User: The target is quinol monooxygenase YgiN from Weissella soli.

Target sequence: MSSIMYLIETTVKEENKAAALELIDRLVESTKKEAGAVDYHWSINGDKINIIEHYADNVATKLHLDGFAVNFGEDFSNLFDVHSCTVYGDPNAEVKEILDGFGAVYMTTVNGFVNSK

Starting binder sequence: GDEEFRALDRNLLFQLILIKRYERGEISVEELKERMRRYFRRFVKRMDDDDAEELREEFEEIMDEFEENPDGVDYFKERLKELFRDFIERVSQ

Predicted complex (target, then binder):
Amino acid sequence: MSSIMYLIETTVKEENKAAALELIDRLVESTKKEAGAVDYHWSINGDKINIIEHYADNVATKLHLDGFAVNFGEDFSNLFDVHSCTVYGDPNAEVKEILDGFGAVYMTTVNGFVNSK
Amino acid sequence: GDEEFRALDRNLLFQLILIKRYERGEISVEELKERMRRYFRRFVKRMDDDDAEELREEFEEIMDEFEENPDGVDYFKERLKELFRDFIERVSQ
Repeated sequence: MSSIMYLIETTVKEENKAAALELIDRLVESTKKEAGAVDYHWSINGDKINIIEHYADNVATKLHLDGFAVNFGEDFSNLFDVHSCTVYGDPNAEVKEILDGFGAVYMTTVNGFVNSK
Repeated sequence: GDEEFRALDRNLLFQLILIKRYERGEISVEELKERMRRYFRRFVKRMDDDDAEELREEFEEIMDEFEENPDGVDYFKERLKELFRDFIERVSQ
């Protein structure tokens, strides 16, 4: 299975919430254009904002992570408090090196499927 | 080339994330410093030796300033942003 999925869990301070929601809109529009971005979903419960992400393979994942860092990274780091990153799939060494920056925990696939679009 | 610049942006992002974890009390100052130096070493490994040494000297100066005033987190973050941004400008002309 080549799909790489991850969950990032964050909180956002109340004073940052309006700016964070605006940044989320920009991130969604940018990611939507990326080749191999399968699902990109931001959800909120109180001060918690979680991101479920799904990329078709290592190339698509790296494309997203590089673009994210260049275009959105500083604003993201200022507005969001990252608490965890949980990775589902088997990323290659290059992608793992990047995801380790989020403090990723890697969950090896036991079984599952991804339907084609 | 372009991978070196993308590595610089990723490294700055991760340093800032680590500092915020320290601010929240999730990691100790000792763990923060160790992880920051580890990310920095990986970042400079792919550089020309003279550039790497220059950047390392500036990075360690910033780390020393922080050790002397560990409550000055906002200043520490701004010094790091300046370091990485100024270096990117210098190598890209």

Advisor: Every structure and every effect on binding described here comes from computation, not from an experiment.

User: The binder's R6 forms a salt bridge with target D66 and lies near target K62. For binding, is the R6V mutant an upgrade or a downgrade?

Advisor: A predicted upgrade, so it becomes the parent, the design that later substitutions build on. Valine rests against target D66 and V70. Adding a nonpolar contact and removing a positive charge near K62 probably outweigh the lost salt bridge.

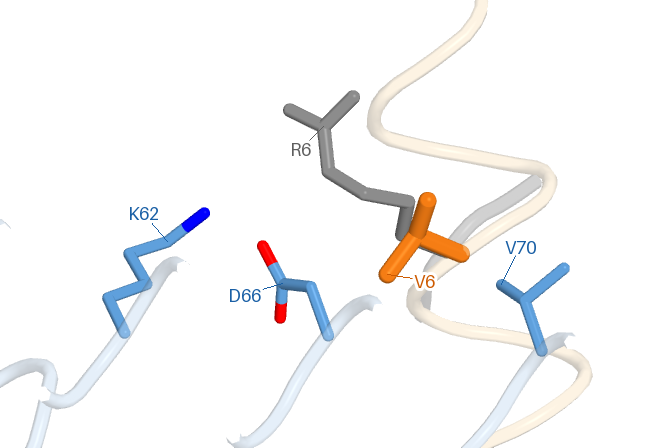
R6V beside target K62, D66 and V70, with the old side chain gray, the new one orange and target residues blue. These views use one predicted model apiece and draw its polar contacts as dashes; only those that persist from model to model count as bonds in the text.

User: Binder F84, in helix 4, has no steady contact with the target. Explain what F84Y does to binding.

Advisor: It enhances predicted binding and is carried forward. The tyrosine makes no steady contact either, though binder Y39 now meets target G101. Any benefit seems indirect.

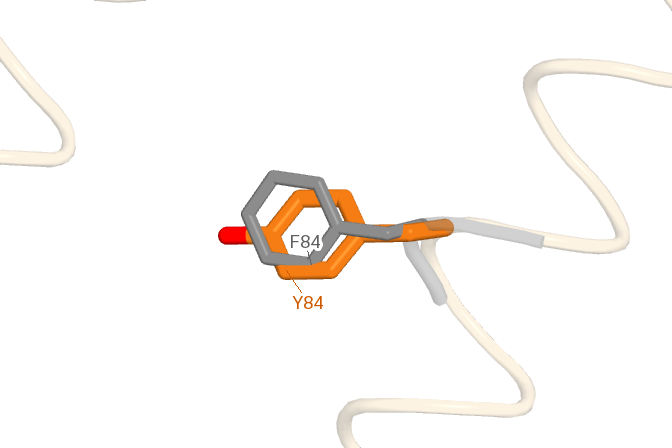
F84Y, with no target residue close enough to draw.

User: In helix 1, binder K20 hydrogen-bonds to the backbone of target S77, N78 and F80 and pairs with D81. Does K20Y favour binding or disfavour it?

Advisor: It strongly disfavours predicted binding, so the parent stays. The mutant cannot be placed on the target with confidence. Lysine's charged tip can serve several backbone oxygens and a carboxylate at once, which tyrosine presumably cannot imitate.

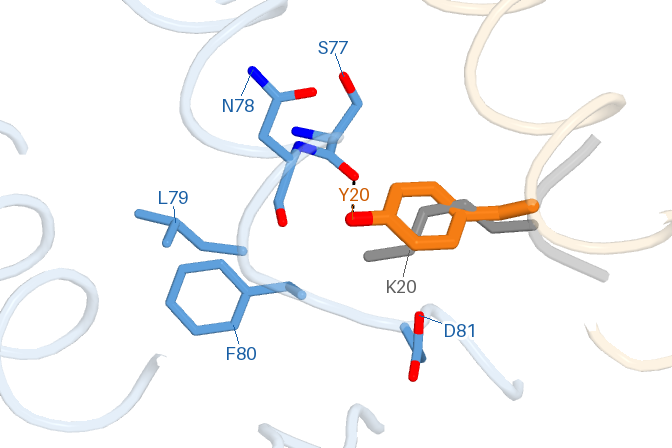
K20Y with target S77, N78, L79, F80 and D81.

User: Is K20E, replacing that same lysine and its links, an upgrade or a downgrade?

Advisor: A large predicted downgrade, and it is discarded. The hydrogen bonds disappear, and glutamate sets a negative charge beside target D81. Both substitutions suggest that this site needs a positively charged hydrogen-bond donor.

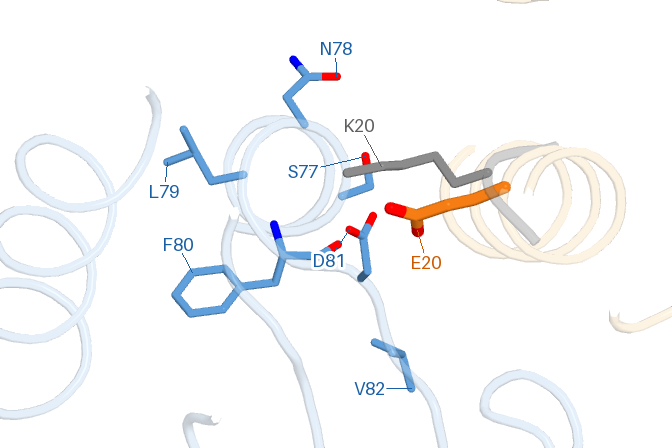
K20E with target residues S77 through V82.

User: Binder I17 lies against target V82 and F102, while binder R42 only grazes E97. What does I17F+R42W do to binding?

Advisor: It severely impairs predicted binding and is dropped. No reliable binding arrangement emerges. Phenylalanine may crowd a space that fits isoleucine, but the tryptophan could also be responsible.

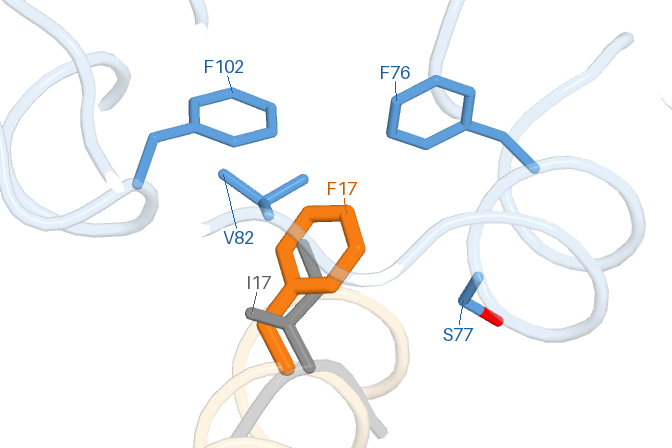
I17F with target F76, S77, V82 and F102.

User: Binder R10 makes a salt bridge with target D66 and touches I98. Does R10Y favour binding or disfavour it?

Advisor: It favours binding in the prediction and joins the parent. Tyrosine nestles among target L65, D66, A69 and I98, hydrogen-bonding to D66 and to the backbone of L65 and D66. The ring probably suits this partly nonpolar patch, while the hydroxyl keeps a polar link.

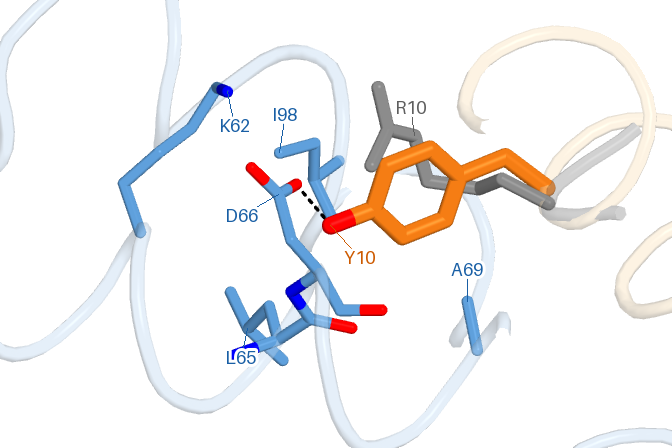
R10Y with target K62, L65, D66, A69 and I98.

User: Binder R21 hydrogen-bonds to the backbone of target F102, and binder K81 leans on and pairs with target E74. Is R21Q+K81R an upgrade or a downgrade?

Advisor: A computed upgrade, and both substitutions are kept. Binder Q21 just brushes target V82. Binder R81 retains the E74 salt bridge and adds a hydrogen bond to N78, while binder L12 now touches E74. Arginine's broader tip may help by serving two partners, but neither substitution is tested alone.

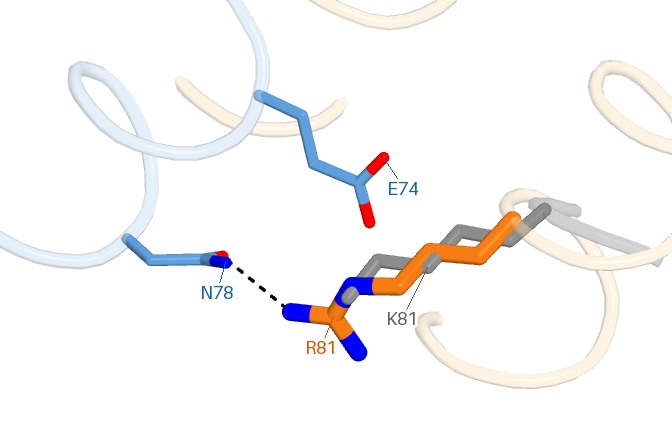
K81R with target E74 and N78.

User: Binder Y39, in helix 2, rests on target G101. Explain the effect of Y39R.

Advisor: It impairs predicted binding and is not kept. Arginine still reaches G101, but binder L12 loses target E74. A flat ring probably covers the exposed backbone of a glycine better than a flexible, charged chain does.

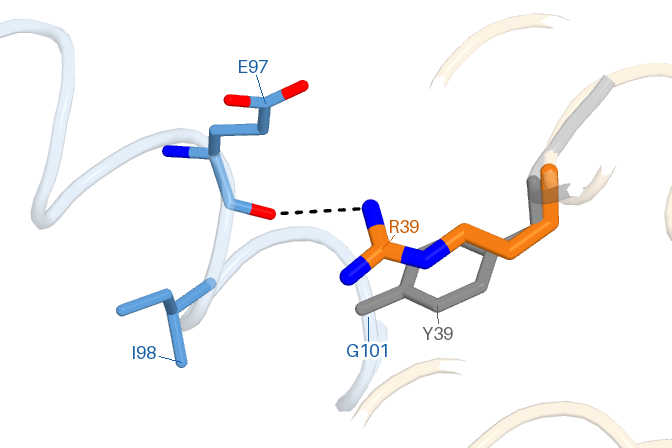
Y39R with target E97, I98 and G101.

User: Binder V44 and I88 have no steady target contacts. With the tyrosine over G101 replaced as well, does Y39R+V44G+I88M favour binding or disfavour it?

Advisor: It heavily disfavours predicted binding, and the parent stands. R39 only skims target E97, D100 and G101, while G44 and M88 stay off the interface. Binder L12 and I17 lose target E74 and V82, respectively. The drop exceeds that of Y39R alone, implicating one or both added substitutions; perhaps glycine loosens helix 2.

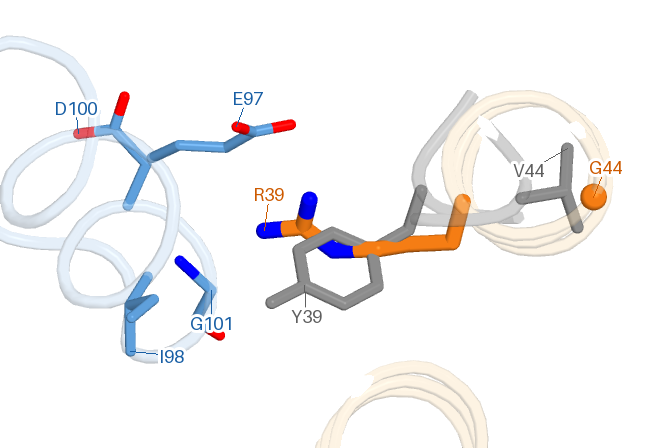
Y39R and V44G with target E97, I98, D100 and G101.

User: Binder E26, in a loop, lightly touches target H83. Is E26Y an upgrade or a downgrade?

Advisor: A predicted downgrade, so glutamate stays. Tyrosine settles against H83, but binder R24 loses its hydrogen bond to the target's V82 backbone, and binder L12 and L16 lose E74 and S77. The ring seems to gain its contact by disturbing others.

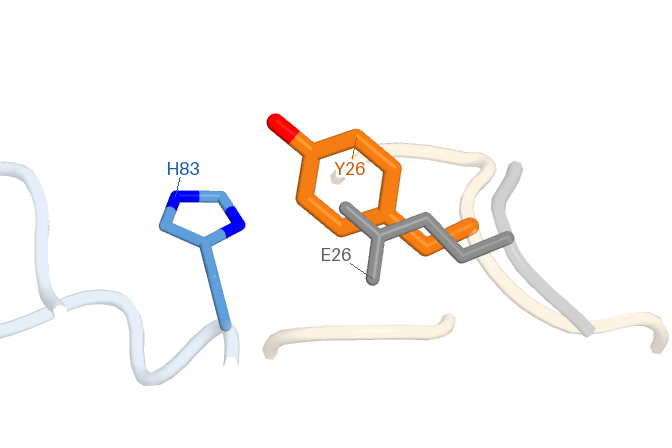
E26Y with target H83.

User: Binder R56, in helix 3, makes no lasting target contact. What does R56L do to binding?

Advisor: It sharply impairs predicted binding and is rejected. Leucine makes no steady contact either, and only the touch between binder L12 and target E74 is lost. The contacts do not explain so large a drop.

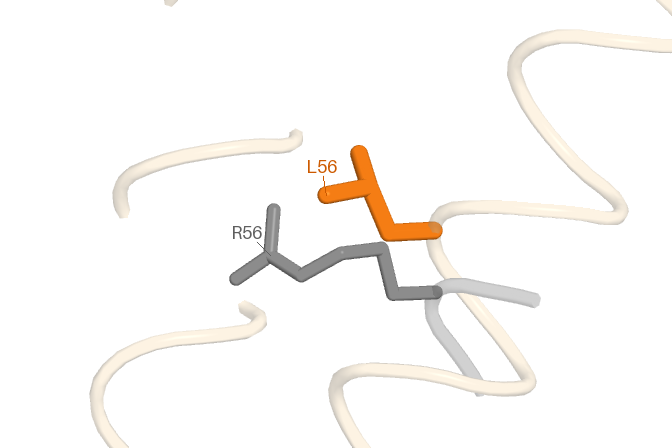
R56L, with no target residue near enough to show.

User: Binder D9 sits against target A69 and V70, binder F43 touches I98, and binder R46 pairs with E97. Does D9F+F43V+R46D favour binding or disfavour it?

Advisor: It disfavours modelled binding, and none is kept. The binder shifts, with F9 meeting target F68, A69 and G73, while V43 and D46 lose steady contact. Binder Y10 moves onto target F68 and F102, giving up its hydrogen bonds to D66. The bulky F9 may force that shift, but the three effects cannot be separated.

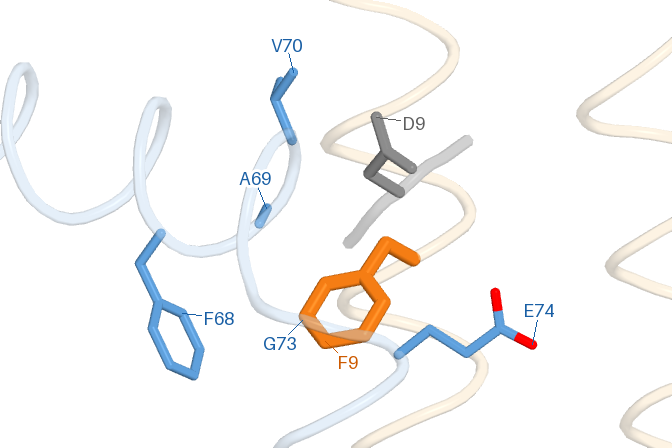
D9F with target F68, A69, V70, G73 and E74.

User: The parent's D9 still lies on target A69 and V70, and its K33 and R79 lack steady contacts. Is D9A+K33I+R79D an upgrade or a downgrade?

Advisor: A predicted upgrade, and this mutant becomes the parent. A9 keeps both contacts, binder F5 and V6 now touch target V70, and I33 and D79 remain off the interface. Small, helix-friendly alanine plausibly suits this nonpolar patch better than aspartate, though the other substitutions may contribute.

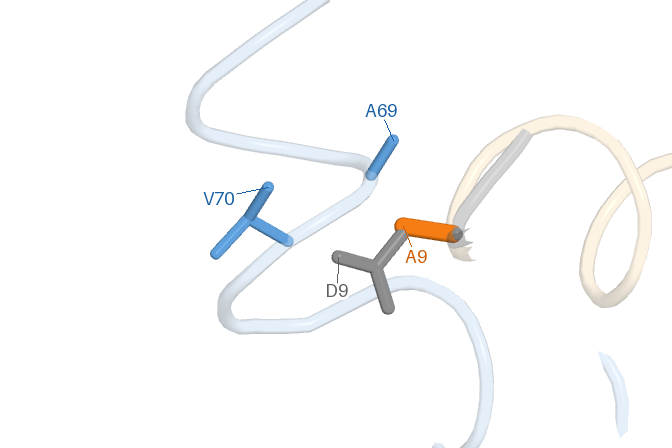
D9A with target A69 and V70.

User: Binder M47 is a loop residue without a steady target contact. Explain what M47A does.

Advisor: It impairs predicted binding, so methionine stays. Alanine is also off the interface, yet binder Q21 and Y39 lose hydrogen bonds to the backbone of target V82 and D100, and binder R42 switches from D100 to E97. Methionine may help hold the binder's helices in position.

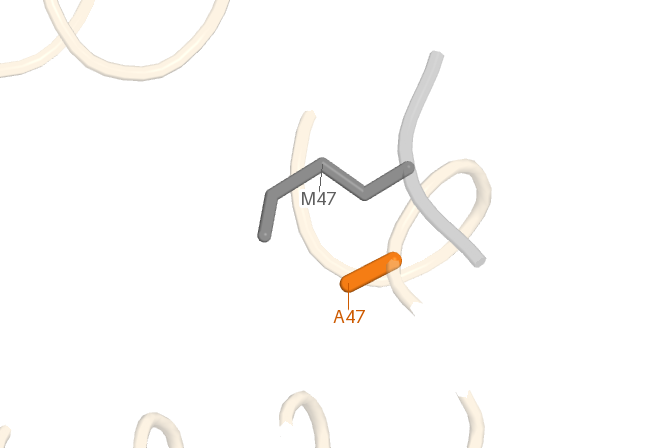
M47A, with no target residue close enough to draw.

User: Binder L16 lies against target S77. Does L16G favour binding or disfavour it?

Advisor: It disfavours predicted binding and is set aside. Glycine hardly reaches S77, binder L12 loses target E74, and binder R81 loses its hydrogen bond to N78. Removing the side chain probably leaves a gap and makes helix 1 more flexible.

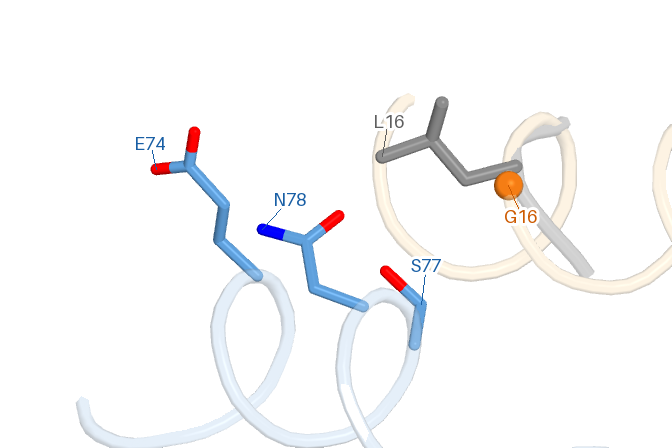
L16G with target E74, S77 and N78.

User: Binder F14 contacts target I98, G101 and F102. Binder R24 lies along target D81 and H83, pairs with D81 and hydrogen-bonds to the V82 backbone. Is F14V+R24N an upgrade or a downgrade?

Advisor: A computed downgrade, leaving the parent in place. V14 keeps G101 and F102 but misses I98, and N24 makes only a hydrogen bond to D81. Both side chains seem too short for their former roles, and either could account for the loss.

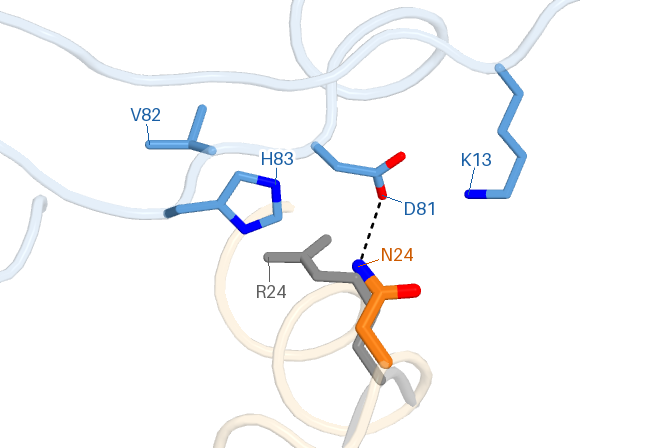
R24N with target K13, D81, V82 and H83.

User: Binder R38, in helix 2, has no regular partner on the target. What does R38K do to binding?

Advisor: It leaves predicted binding about the same and is not adopted. Lysine finds no partner either, and keeping the charge probably makes this a mild change.

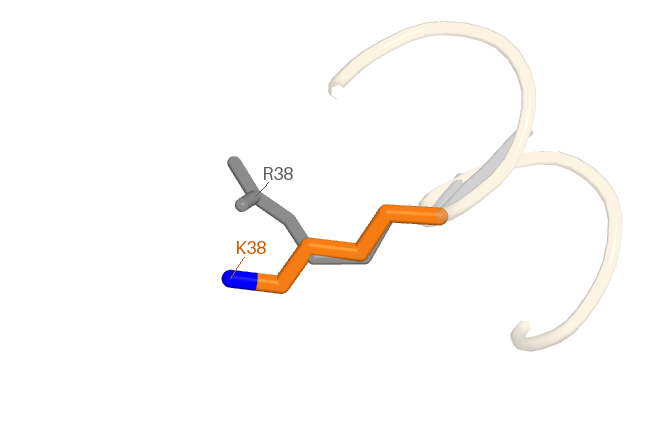
R38K, with no target residue near enough to show.

User: Binder R35 only brushes target D100 and G103. Does R35L favour binding or disfavour it?

Advisor: Neither, it seems from the prediction, so the parent is retained. Leucine has no steady target contact, suggesting that those glancing touches contribute little.

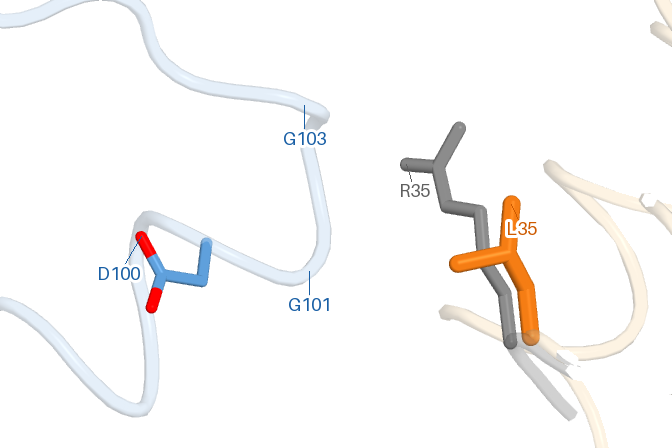
R35L with target D100, G101 and G103.

User: The parent's R24 still engages target D81, V82 and H83. Is R24P an upgrade or a downgrade?

Advisor: A predicted downgrade, and arginine stays. Proline loses those contacts, and binder K20 loses its hydrogen bonds to target S77 and F80. Like asparagine, proline lacks arginine's reach and charge, and it may also distort the end of helix 1.

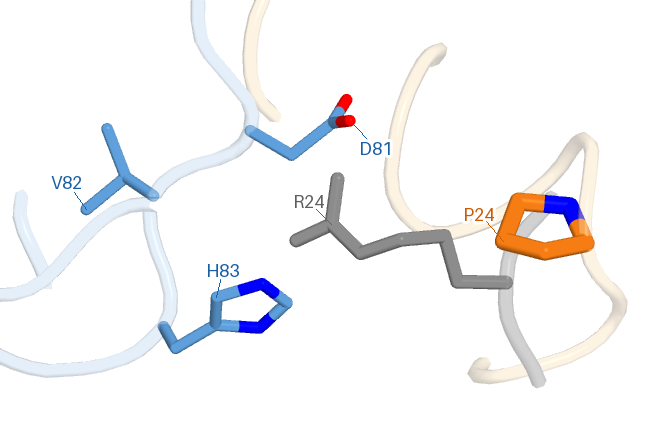
R24P with target D81, V82 and H83.

User: Which design is best overall, and what does this target want from a binder?

Advisor: The best is R6V+D9A+R10Y+R21Q+K33I+R79D+K81R+F84Y, with a confidently modelled interface and far better predicted binding than the start.

Final binder sequence: GDEEFVALAYNLLFQLILIKQYERGEISVEELIERMRRYFRRFVKRMDDDDAEELREEFEEIMDEFEENPDGVDYFKEDLRELYRDFIERVSQ

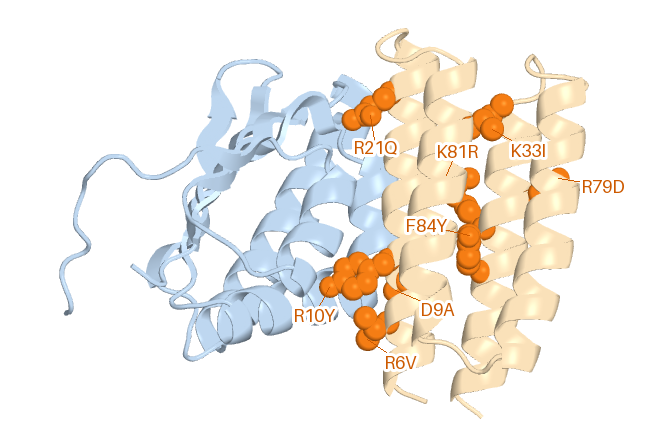
The final complex, with the target pale blue, the binder pale orange and side chains that differ from the start as orange spheres.

The predictions favour an interface carried by binder helix 1, largely nonpolar at first and positively charged toward its end. They favour valine at 6 and, less certainly, alanine at 9 against target V70, with tyrosine at 10 for both packing and hydrogen bonds around target L65 and D66. Binder L13, F14, L16 and I17 supply the hydrophobic middle, though only L16 is tested alone.

Binder K20 appears especially important, joining target D81 to the neighbouring backbone, and R24 adds a second long, positive side chain there. On the flanks, the best design places an aromatic Y39 over target G101, and R81 and R85 against target E74.

The predictions argue against losing the positive charge at binder position 20, shortening 24, putting glycine or proline in helix 1, or placing tyrosine at 26 or arginine at 39. Larger rings at 9 and 17 are suspect, but appear only in combinations. Binder M47 and R56 are also best retained, since even residues without steady target contacts can matter to predicted binding.